The starting design is a 71-residue helical minibinder against a response regulator transcription factor from Planktotalea frisia. The target sequence may cover just one domain of that protein.

Target: MSELVGPLQTAKTDQDVFAFAKPELSARETEVLSLLATGMQTGRIAEKTGLAEITVSKHFRTARQKLRAATREQALIIAMQHGLLKF

Starting design: DVRAEIREVIRDLDDVLRAIATGRERDARARRRLRPAGRELRRLEKRGDPEARRMARVLLRIVRAVVRRIR

Modelled complex:
Amino acid sequence: MSELVGPLQTAKTDQDVFAFAKPELSARETEVLSLLATGMQTGRIAEKTGLAEITVSKHFRTARQKLRAATREQALIIAMQHGLLKF
Amino acid sequence: DVRAEIREVIRDLDDVLRAIATGRERDARARRRLRPAGRELRRLEKRGDPEARRMARVLLRIVRAVVRRIR
Repeated sequence: MSELVGPLQTAKTDQDVFAFAKPELSARETEVLSLLATGMQTGRIAEKTGLAEITVSKHFRTARQKLRAATREQALIIAMQHGLLKF
Repeated sequence: DVRAEIREVIRDLDDVLRAIATGRERDARARRRLRPAGRELRRLEKRGDPEARRMARVLLRIVRAVVRRIR
């Protein structure tokens, strides 16, 4: 009795597995990563987008976390793997 | 097929970058893996469709940044 893990059950449908395998970035996150990929520094990105530099850094950090990347370069590589960048 | 070659380079770079991040790859060994990738990307940058060439150019920039940092 009670040893069933029904509430903690993580059985997934094919749809859940498929959705989990493809990271979803916001439009701003995509824009920031794509500009970083071209070699643009965060200060220049801020000027180009009209965002504060701290906001640009926040979008990058959030995107990196969604991609489960340890570094900027790894984040860019993973994003390219999934076809997420526009340049 | 240039697109397939680019996908393979991306996979190799992902592996190298993960190895550097986890401390399993020392700078000299990482550089030996990155040089061939850089050579191949320079070759691919001049071939393939425009999108493939743009991808190669971006990847080459990433390789150069990583090499500069681990020097």

Nothing here has been assayed: every structure and every effect on binding is a model's prediction.

The binder lays helices 1 and 3 against the target. From helix 1, I10, L13, D14 and L17 rest along the target helix that carries E73, Q74, I77, M80 and Q81. From helix 3, M55, V58, L59 and I62 cover a hydrophobic patch formed by target A37, L76, I77, M80 and F87. Binder R54 and R61 hydrogen-bond to the target backbone at F87 and T38, while V66 touches target E73 and R69 forms a salt bridge with it.

All mutations are in the binder. Each design is built on and compared with the working design, the best so far.

## Design 1: L13D, R54H

L13 rests on target I77, and R54 both lies against target F87 and bonds to its backbone. In the model, L13D with R54H seems to hurt binding badly. D13 finds no stable partner, H54 touches F87 without the hydrogen bond, and the binder shifts, losing other helix 1 contacts. A carboxylate probably suits the surface of I77 poorly, though either mutation could be responsible.

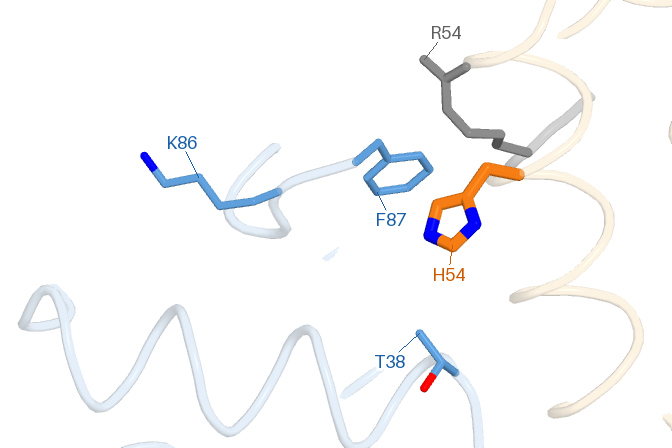
R54H near target T38, K86 and F87, with the old side chain gray, the new one orange and target residues blue. The close-ups each come from a single predicted structure, whose polar contacts are dashed; only those that persist from model to model count as bonds in the text.

## Design 2: D14Q, R69V

D14 lies against target I77, and R69 pairs with target E73. Mutating them to D14Q and R69V weakens predicted binding. The binder docks differently, with Q14 bonding to the backbone of target L84 and L85, and V69 touching target L8. Valine cannot form the salt bridge, which may have helped hold the original arrangement.

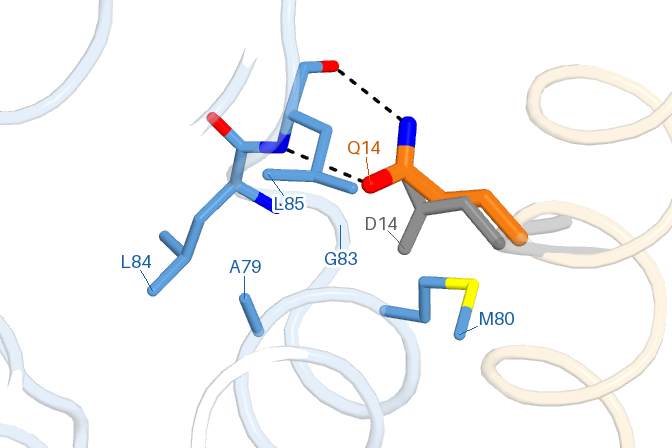
D14Q near target M80, G83, L84 and L85, with the old binder laid onto the new pose.

## Design 3: I62V, R69Y

I62 sits among target E73, L76 and I77, near the R69 salt bridge. The computed outcome of I62V with R69Y is a large loss. V62 keeps the same neighbors with one carbon fewer, while Y69 makes no lasting contact. The missing charge pair is a likely cause, and looser packing may add to it.

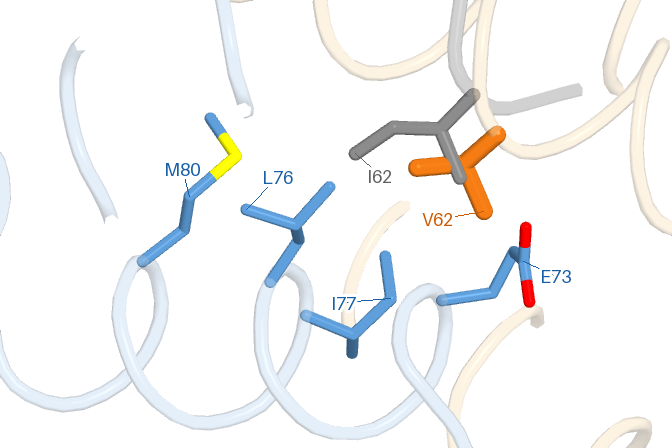
I62V beside target E73, L76, I77 and M80.

## Design 4: R11S, E51R, A65S

R11 grazes target Q81, E51 has no regular partner, and A65 only brushes target E73. Against the working design, the variant with R11S, E51R and A65S is predicted to bind tighter. S65 now hydrogen-bonds to E73, while S11 and R51 just reach target Q81 and F87, respectively. A small hydroxyl donor beside the carboxylate is the most visible explanation, but its effect is not isolated. All three mutations enter the working design.

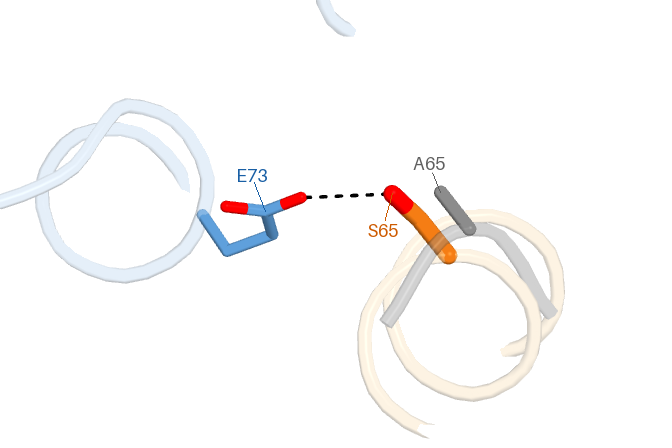
A65S beside target E73.

## Design 5: R54I, S65K

In the working design, R54 lies against target F87 and S65 bonds to target E73. With R54I and S65K introduced, the modelled affinity falls. I54 still meets F87, but K65 hardly reaches E73, and binder R61 loses its hold on target T38. Despite its complementary charge, lysine may be too long and mobile to replace serine here.

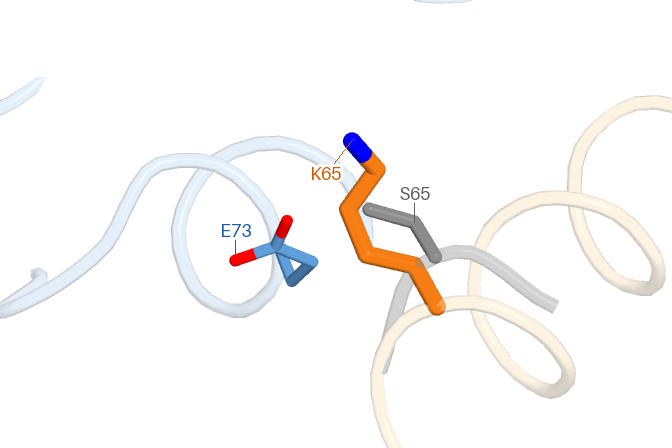
S65K beside target E73.

## Design 6: R54Y, R69T

R54 contacts target F87, and R69 supplies the salt bridge to target E73. In this model, R54Y with R69T appears to leave the binder far worse at binding. Y54 stays against F87, but T69 has no partner and binder V58 loses F87. Every replacement of R69 so far accompanies a loss, suggesting that its charge and reach matter.

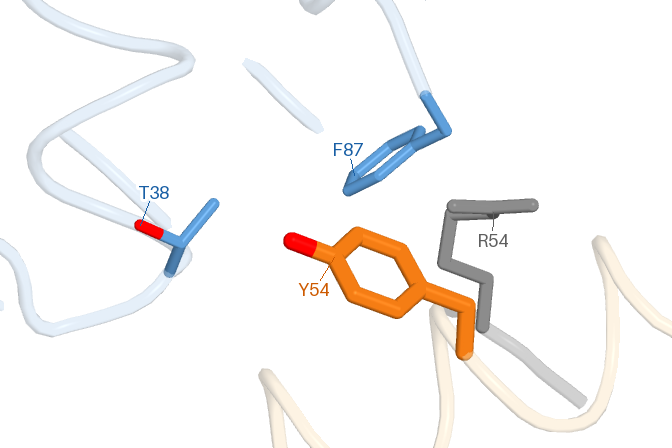
R54Y near target T38 and F87.

## Design 7: D14G, V58A

D14 rests on target I77, and V58 fits among target A37, M80 and F87. D14G with V58A seems to help binding in the model. G14 only skims target I77 and Q81, and A58 keeps A37 and F87 but gives up M80. Binder R51 now settles against F87, while R61 loses target G39. Removing a charge beside I77, or bulk beside F87, may let the helices seat better. Both mutations are carried into the working design.

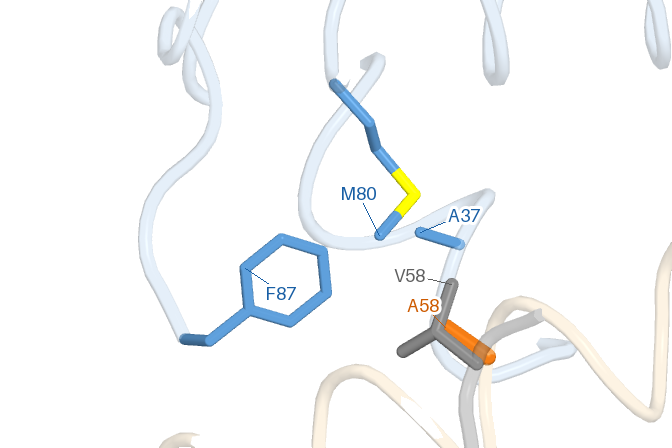
V58A among target A37, M80 and F87.

## Design 8: R29T, M55K

R29, on helix 2, makes no lasting target contact, whereas M55 lies across target M80 and F87. R29T with M55K weakens predicted binding. T29 stays out of the interface and K55 keeps both neighbors, although binder L17 loses target Q74. The likely cost is placing a charge between hydrophobic side chains.

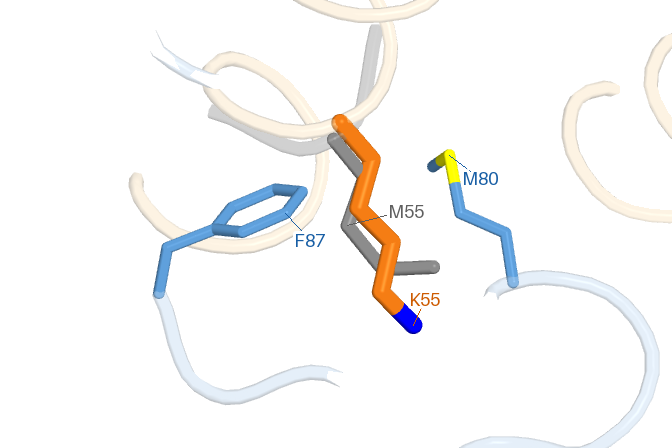
M55K beside target M80 and F87.

## Design 9: R18N, M55K

R18 brushes target Q74, and M55 covers target M80 and F87. For engagement of the target, R18N with M55K is computed to be a heavy loss. The model cannot place this binder reliably, so there are no new contacts to interpret. K55 is again a suspect, but N18 may contribute.

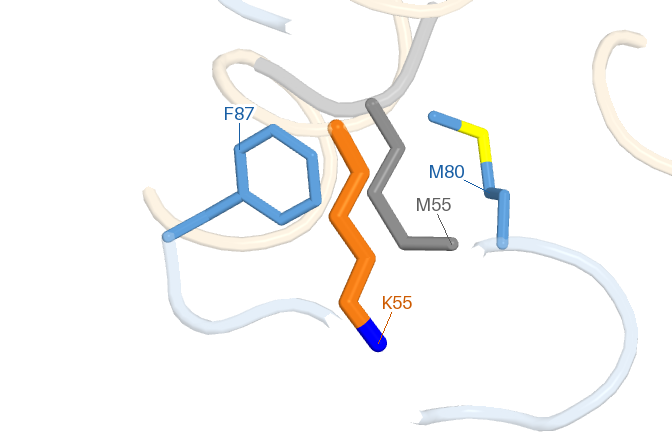
M55K with target M80 and F87.

## Design 10: R3E, T22A

R3 and T22 lie toward opposite ends of helix 1, neither in regular contact with the target. The R3E and T22A variant is expected to bind about as well as the working design. Neither new residue gains a partner, which probably explains why even a charge reversal passes. The mutations are not kept.

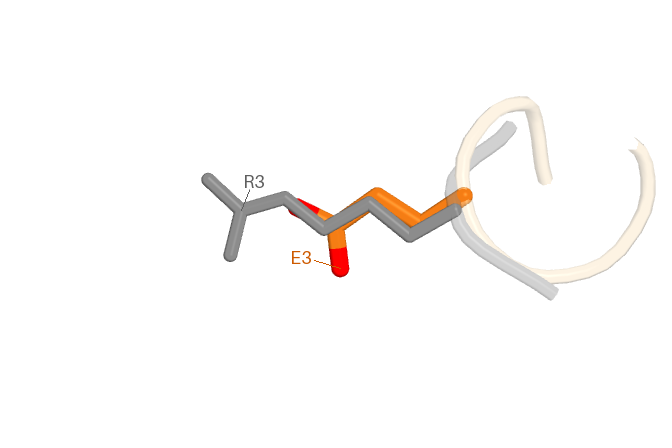
R3E, with no target residue close enough to be drawn.

## Design 11: S11A, L17H, L59A

S11 grazes target Q81, L17 spans target E73, Q74 and I77, and L59 rests on target M80. With S11A, L17H and L59A introduced, predicted affinity drops sharply. A11 sits much as serine does, but H17 loses E73, A59 scarcely reaches M80, and binder M55 loses M80 too. Thinner hydrophobic cover on the target helix is a plausible cause.

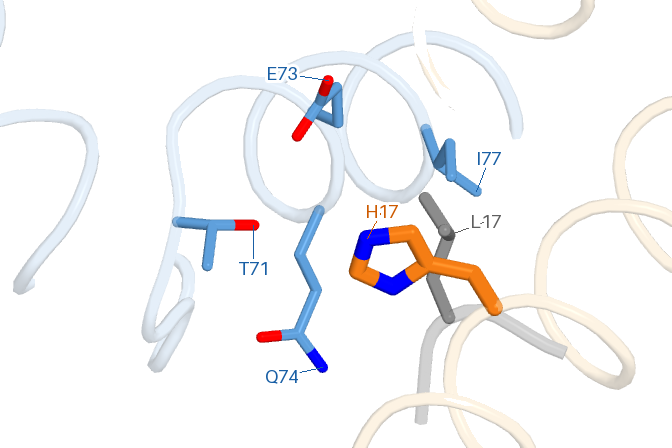
L17H near target T71, E73, Q74 and I77.

## Design 12: A4G, M55K

A4 has no stable target contact, while M55 meets target M80 and F87. In this model, A4G with M55K leaves the binder much worse at binding. K55 retains its neighbors, but the pose shifts, parting binder L17 from target I77 and binder R51 from F87. G4 remains outside the interface, though glycine could loosen helix 1. M55K has now lost with three different companions, which points to the lysine.

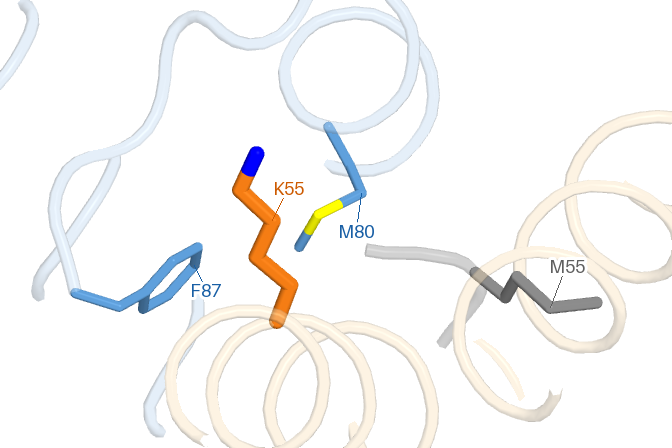
M55K beside target M80 and F87, with the old binder laid onto the new pose.

## Design 13: L59F, R61Q

L59 contacts target M80, and R61 lies along target T38 and bonds to its backbone. L59F with R61Q seems to hurt modelled binding severely. F59 stays on M80, but the shorter Q61 loses the hydrogen bond. On helix 1, R18 gains contacts around target I77 and Q81, while L13 and L17 lose some of theirs. The bulky ring may disturb helix packing just as the T38 anchor disappears.

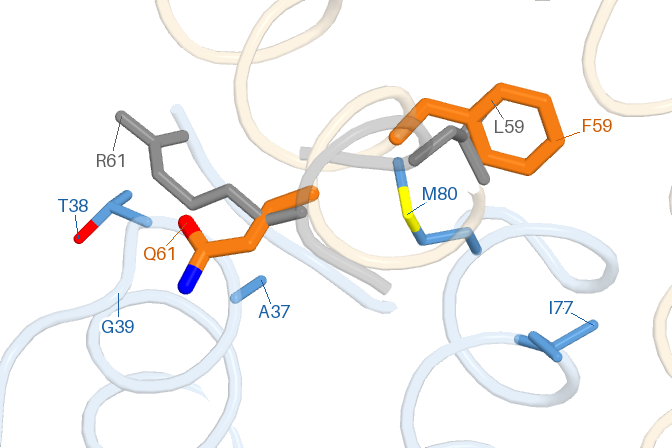
R61Q and L59F near target A37, T38, G39, I77 and M80.

## Design 14: R51P, R54K, L59I

R51 and R54 both lie against target F87, with R54 also bonding to its backbone, and L59 rests on target M80. R51P, R54K and L59I together greatly weaken predicted binding. Neither P51 nor K54 holds the target. I59 keeps M80, but binder M55 loses it. Positive charge alone seems insufficient at position 54, although proline may also distort helix 3.

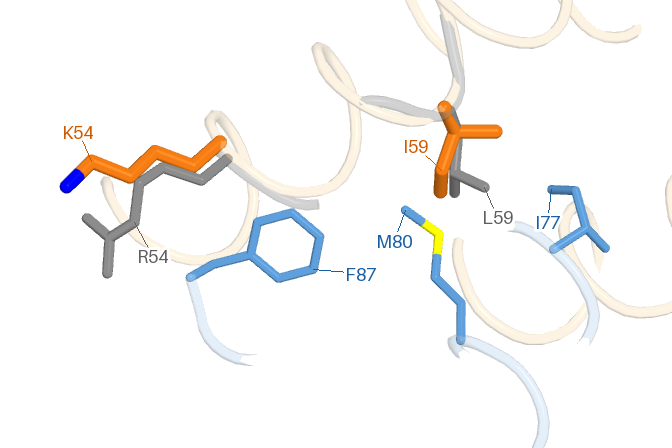
L59I and R54K near target I77, M80 and F87.

## Design 15: R54F, V66G

R54 holds target F87, and V66 touches target E73. The predicted outcome of R54F with V66G is a large loss. The binder shifts, taking F54 to target A37, T38 and G39 and bringing binder R3 and I6 to F87. G66 contacts nothing consistently. Losing a hydrogen-bond donor at one end of the interface and a side chain at the other probably lets it slide.

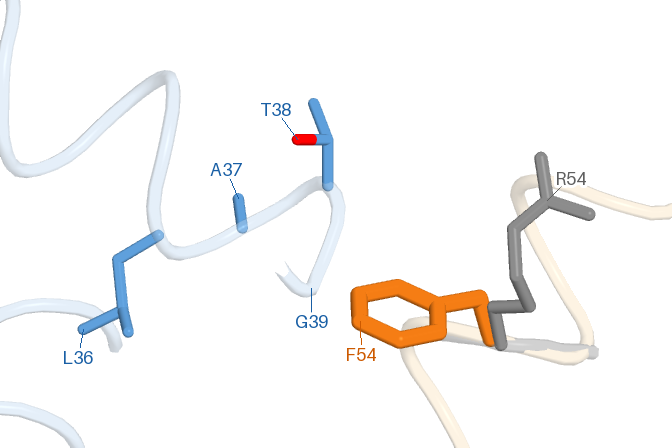
R54F near target L36, A37, T38 and G39, with the old binder laid onto the new pose.

## Design 16: I10M, R54P, I62T

I10 meets target M80 and Q81, R54 holds target F87, and I62 sits among target E73, L76 and I77. Compared with the working design, the I10M, R54P and I62T variant is predicted to bind far more weakly. No dependable pose emerges, so contacts cannot explain the result. Proline within a helix and polar threonine on a hydrophobic patch are both plausible liabilities.

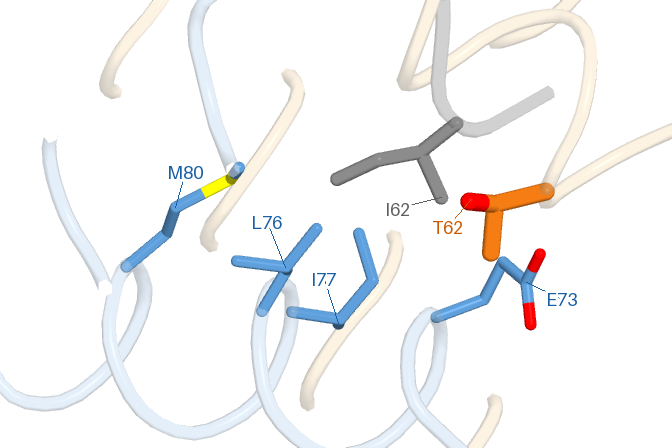
I62T with target E73, L76, I77 and M80.

## Design 17: A21N, R29T

A21 lightly touches target A70 and Q74, and R29 is off the interface. With A21N and R29T introduced, computed affinity holds roughly steady, and the working design stands. N21 gains a hydrogen bond to Q74, perhaps worth little at an edge where water competes. T29 again has no partner, and its apparent tolerance further implicates M55K in design 8.

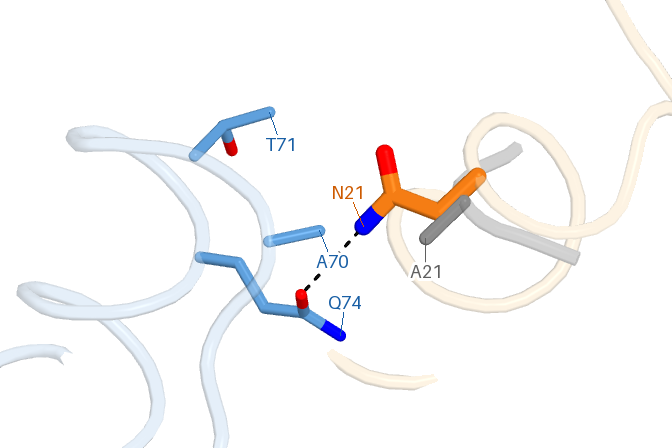
A21N near target A70, T71 and Q74.

## Design 18: A21V, R61L, I62Y

A21 borders target A70 and Q74, R61 bonds to target T38, and I62 nestles against target E73, L76 and I77. In this model, A21V, R61L and I62Y appear to make binding much worse. The binder's placement is too uncertain to read contacts from. Leucine's side chain cannot donate a hydrogen bond, and tyrosine may be too large for the space at position 62.

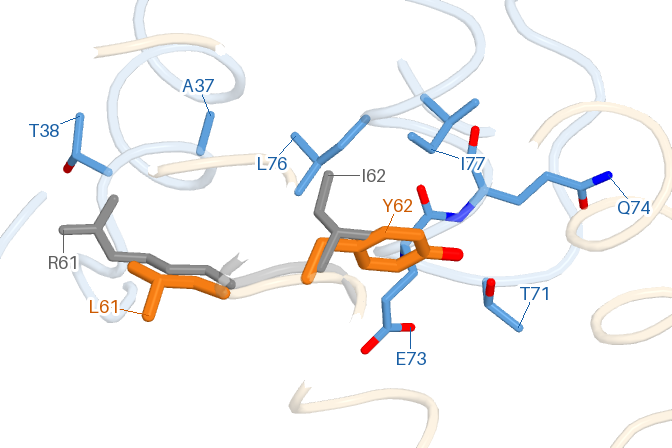
I62Y and R61L near target A37, T38, E73, L76 and I77, with the variant laid onto the earlier design's pose.

## Design 19: I10R, A21G, R54T

I10 rests on target M80 and Q81, A21 skims target A70 and Q74, and R54 holds target F87. Together, I10R, A21G and R54T seem to hurt predicted binding greatly. The binder docks another way, with R10 bonding to the backbone of target L85, T54 touching target T38, and G21 unengaged. Trading away both a hydrophobic contact and the F87 bond probably undermines the original pose.

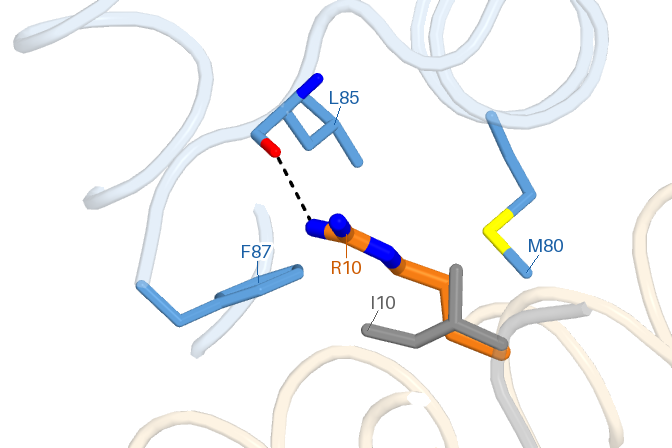
I10R near target M80, L85 and F87, with the old binder laid onto the new pose.

## The best design and what the target wants

The best overall is design 7, which carries R11S, D14G, E51R, V58A and A65S. It is predicted to bind better than the starting design, and its interface is modelled with confidence.

Final design: DVRAEIREVISDLGDVLRAIATGRERDARARRRLRPAGRELRRLEKRGDPRARRMARALLRIVRSVVRRIR

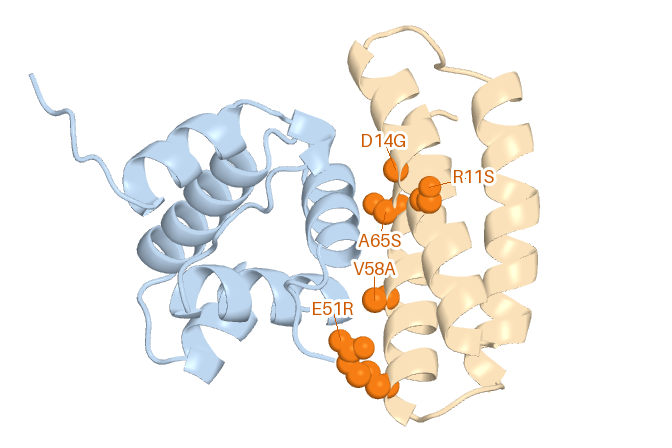
The whole final complex, with the target pale blue, the binder pale orange and side chains that differ from the start as orange spheres.

The predictions favor medium-sized hydrophobic side chains over target L76, I77, M80 and F87, supplied by binder I10, L13, L17, M55, L59 and I62. Small residues at binder positions 14 and 58 appear to suit the fit, with glycine and alanine succeeding as a pair.

Around that core, the predictions favor arginines at binder position 54 for target F87, at 61 for the backbone of target T38, and at 69 for a salt bridge with target E73. Binder S65 and V66 also engage E73, and R51 adds cover on F87. Binder positions 3, 22 and 29 look permissive, while an extra hydrogen bond from position 21 brings no evident gain.

The modelled results argue against charge in the hydrophobic core, most consistently lysine at binder position 55. They also discourage reshaping L59 or I62, putting proline in helix 3, and replacing R54, R61 or R69, even with lysine in the case of R54. Every design changes several residues at once, so these preferences remain inferences, firmest where different combinations agree.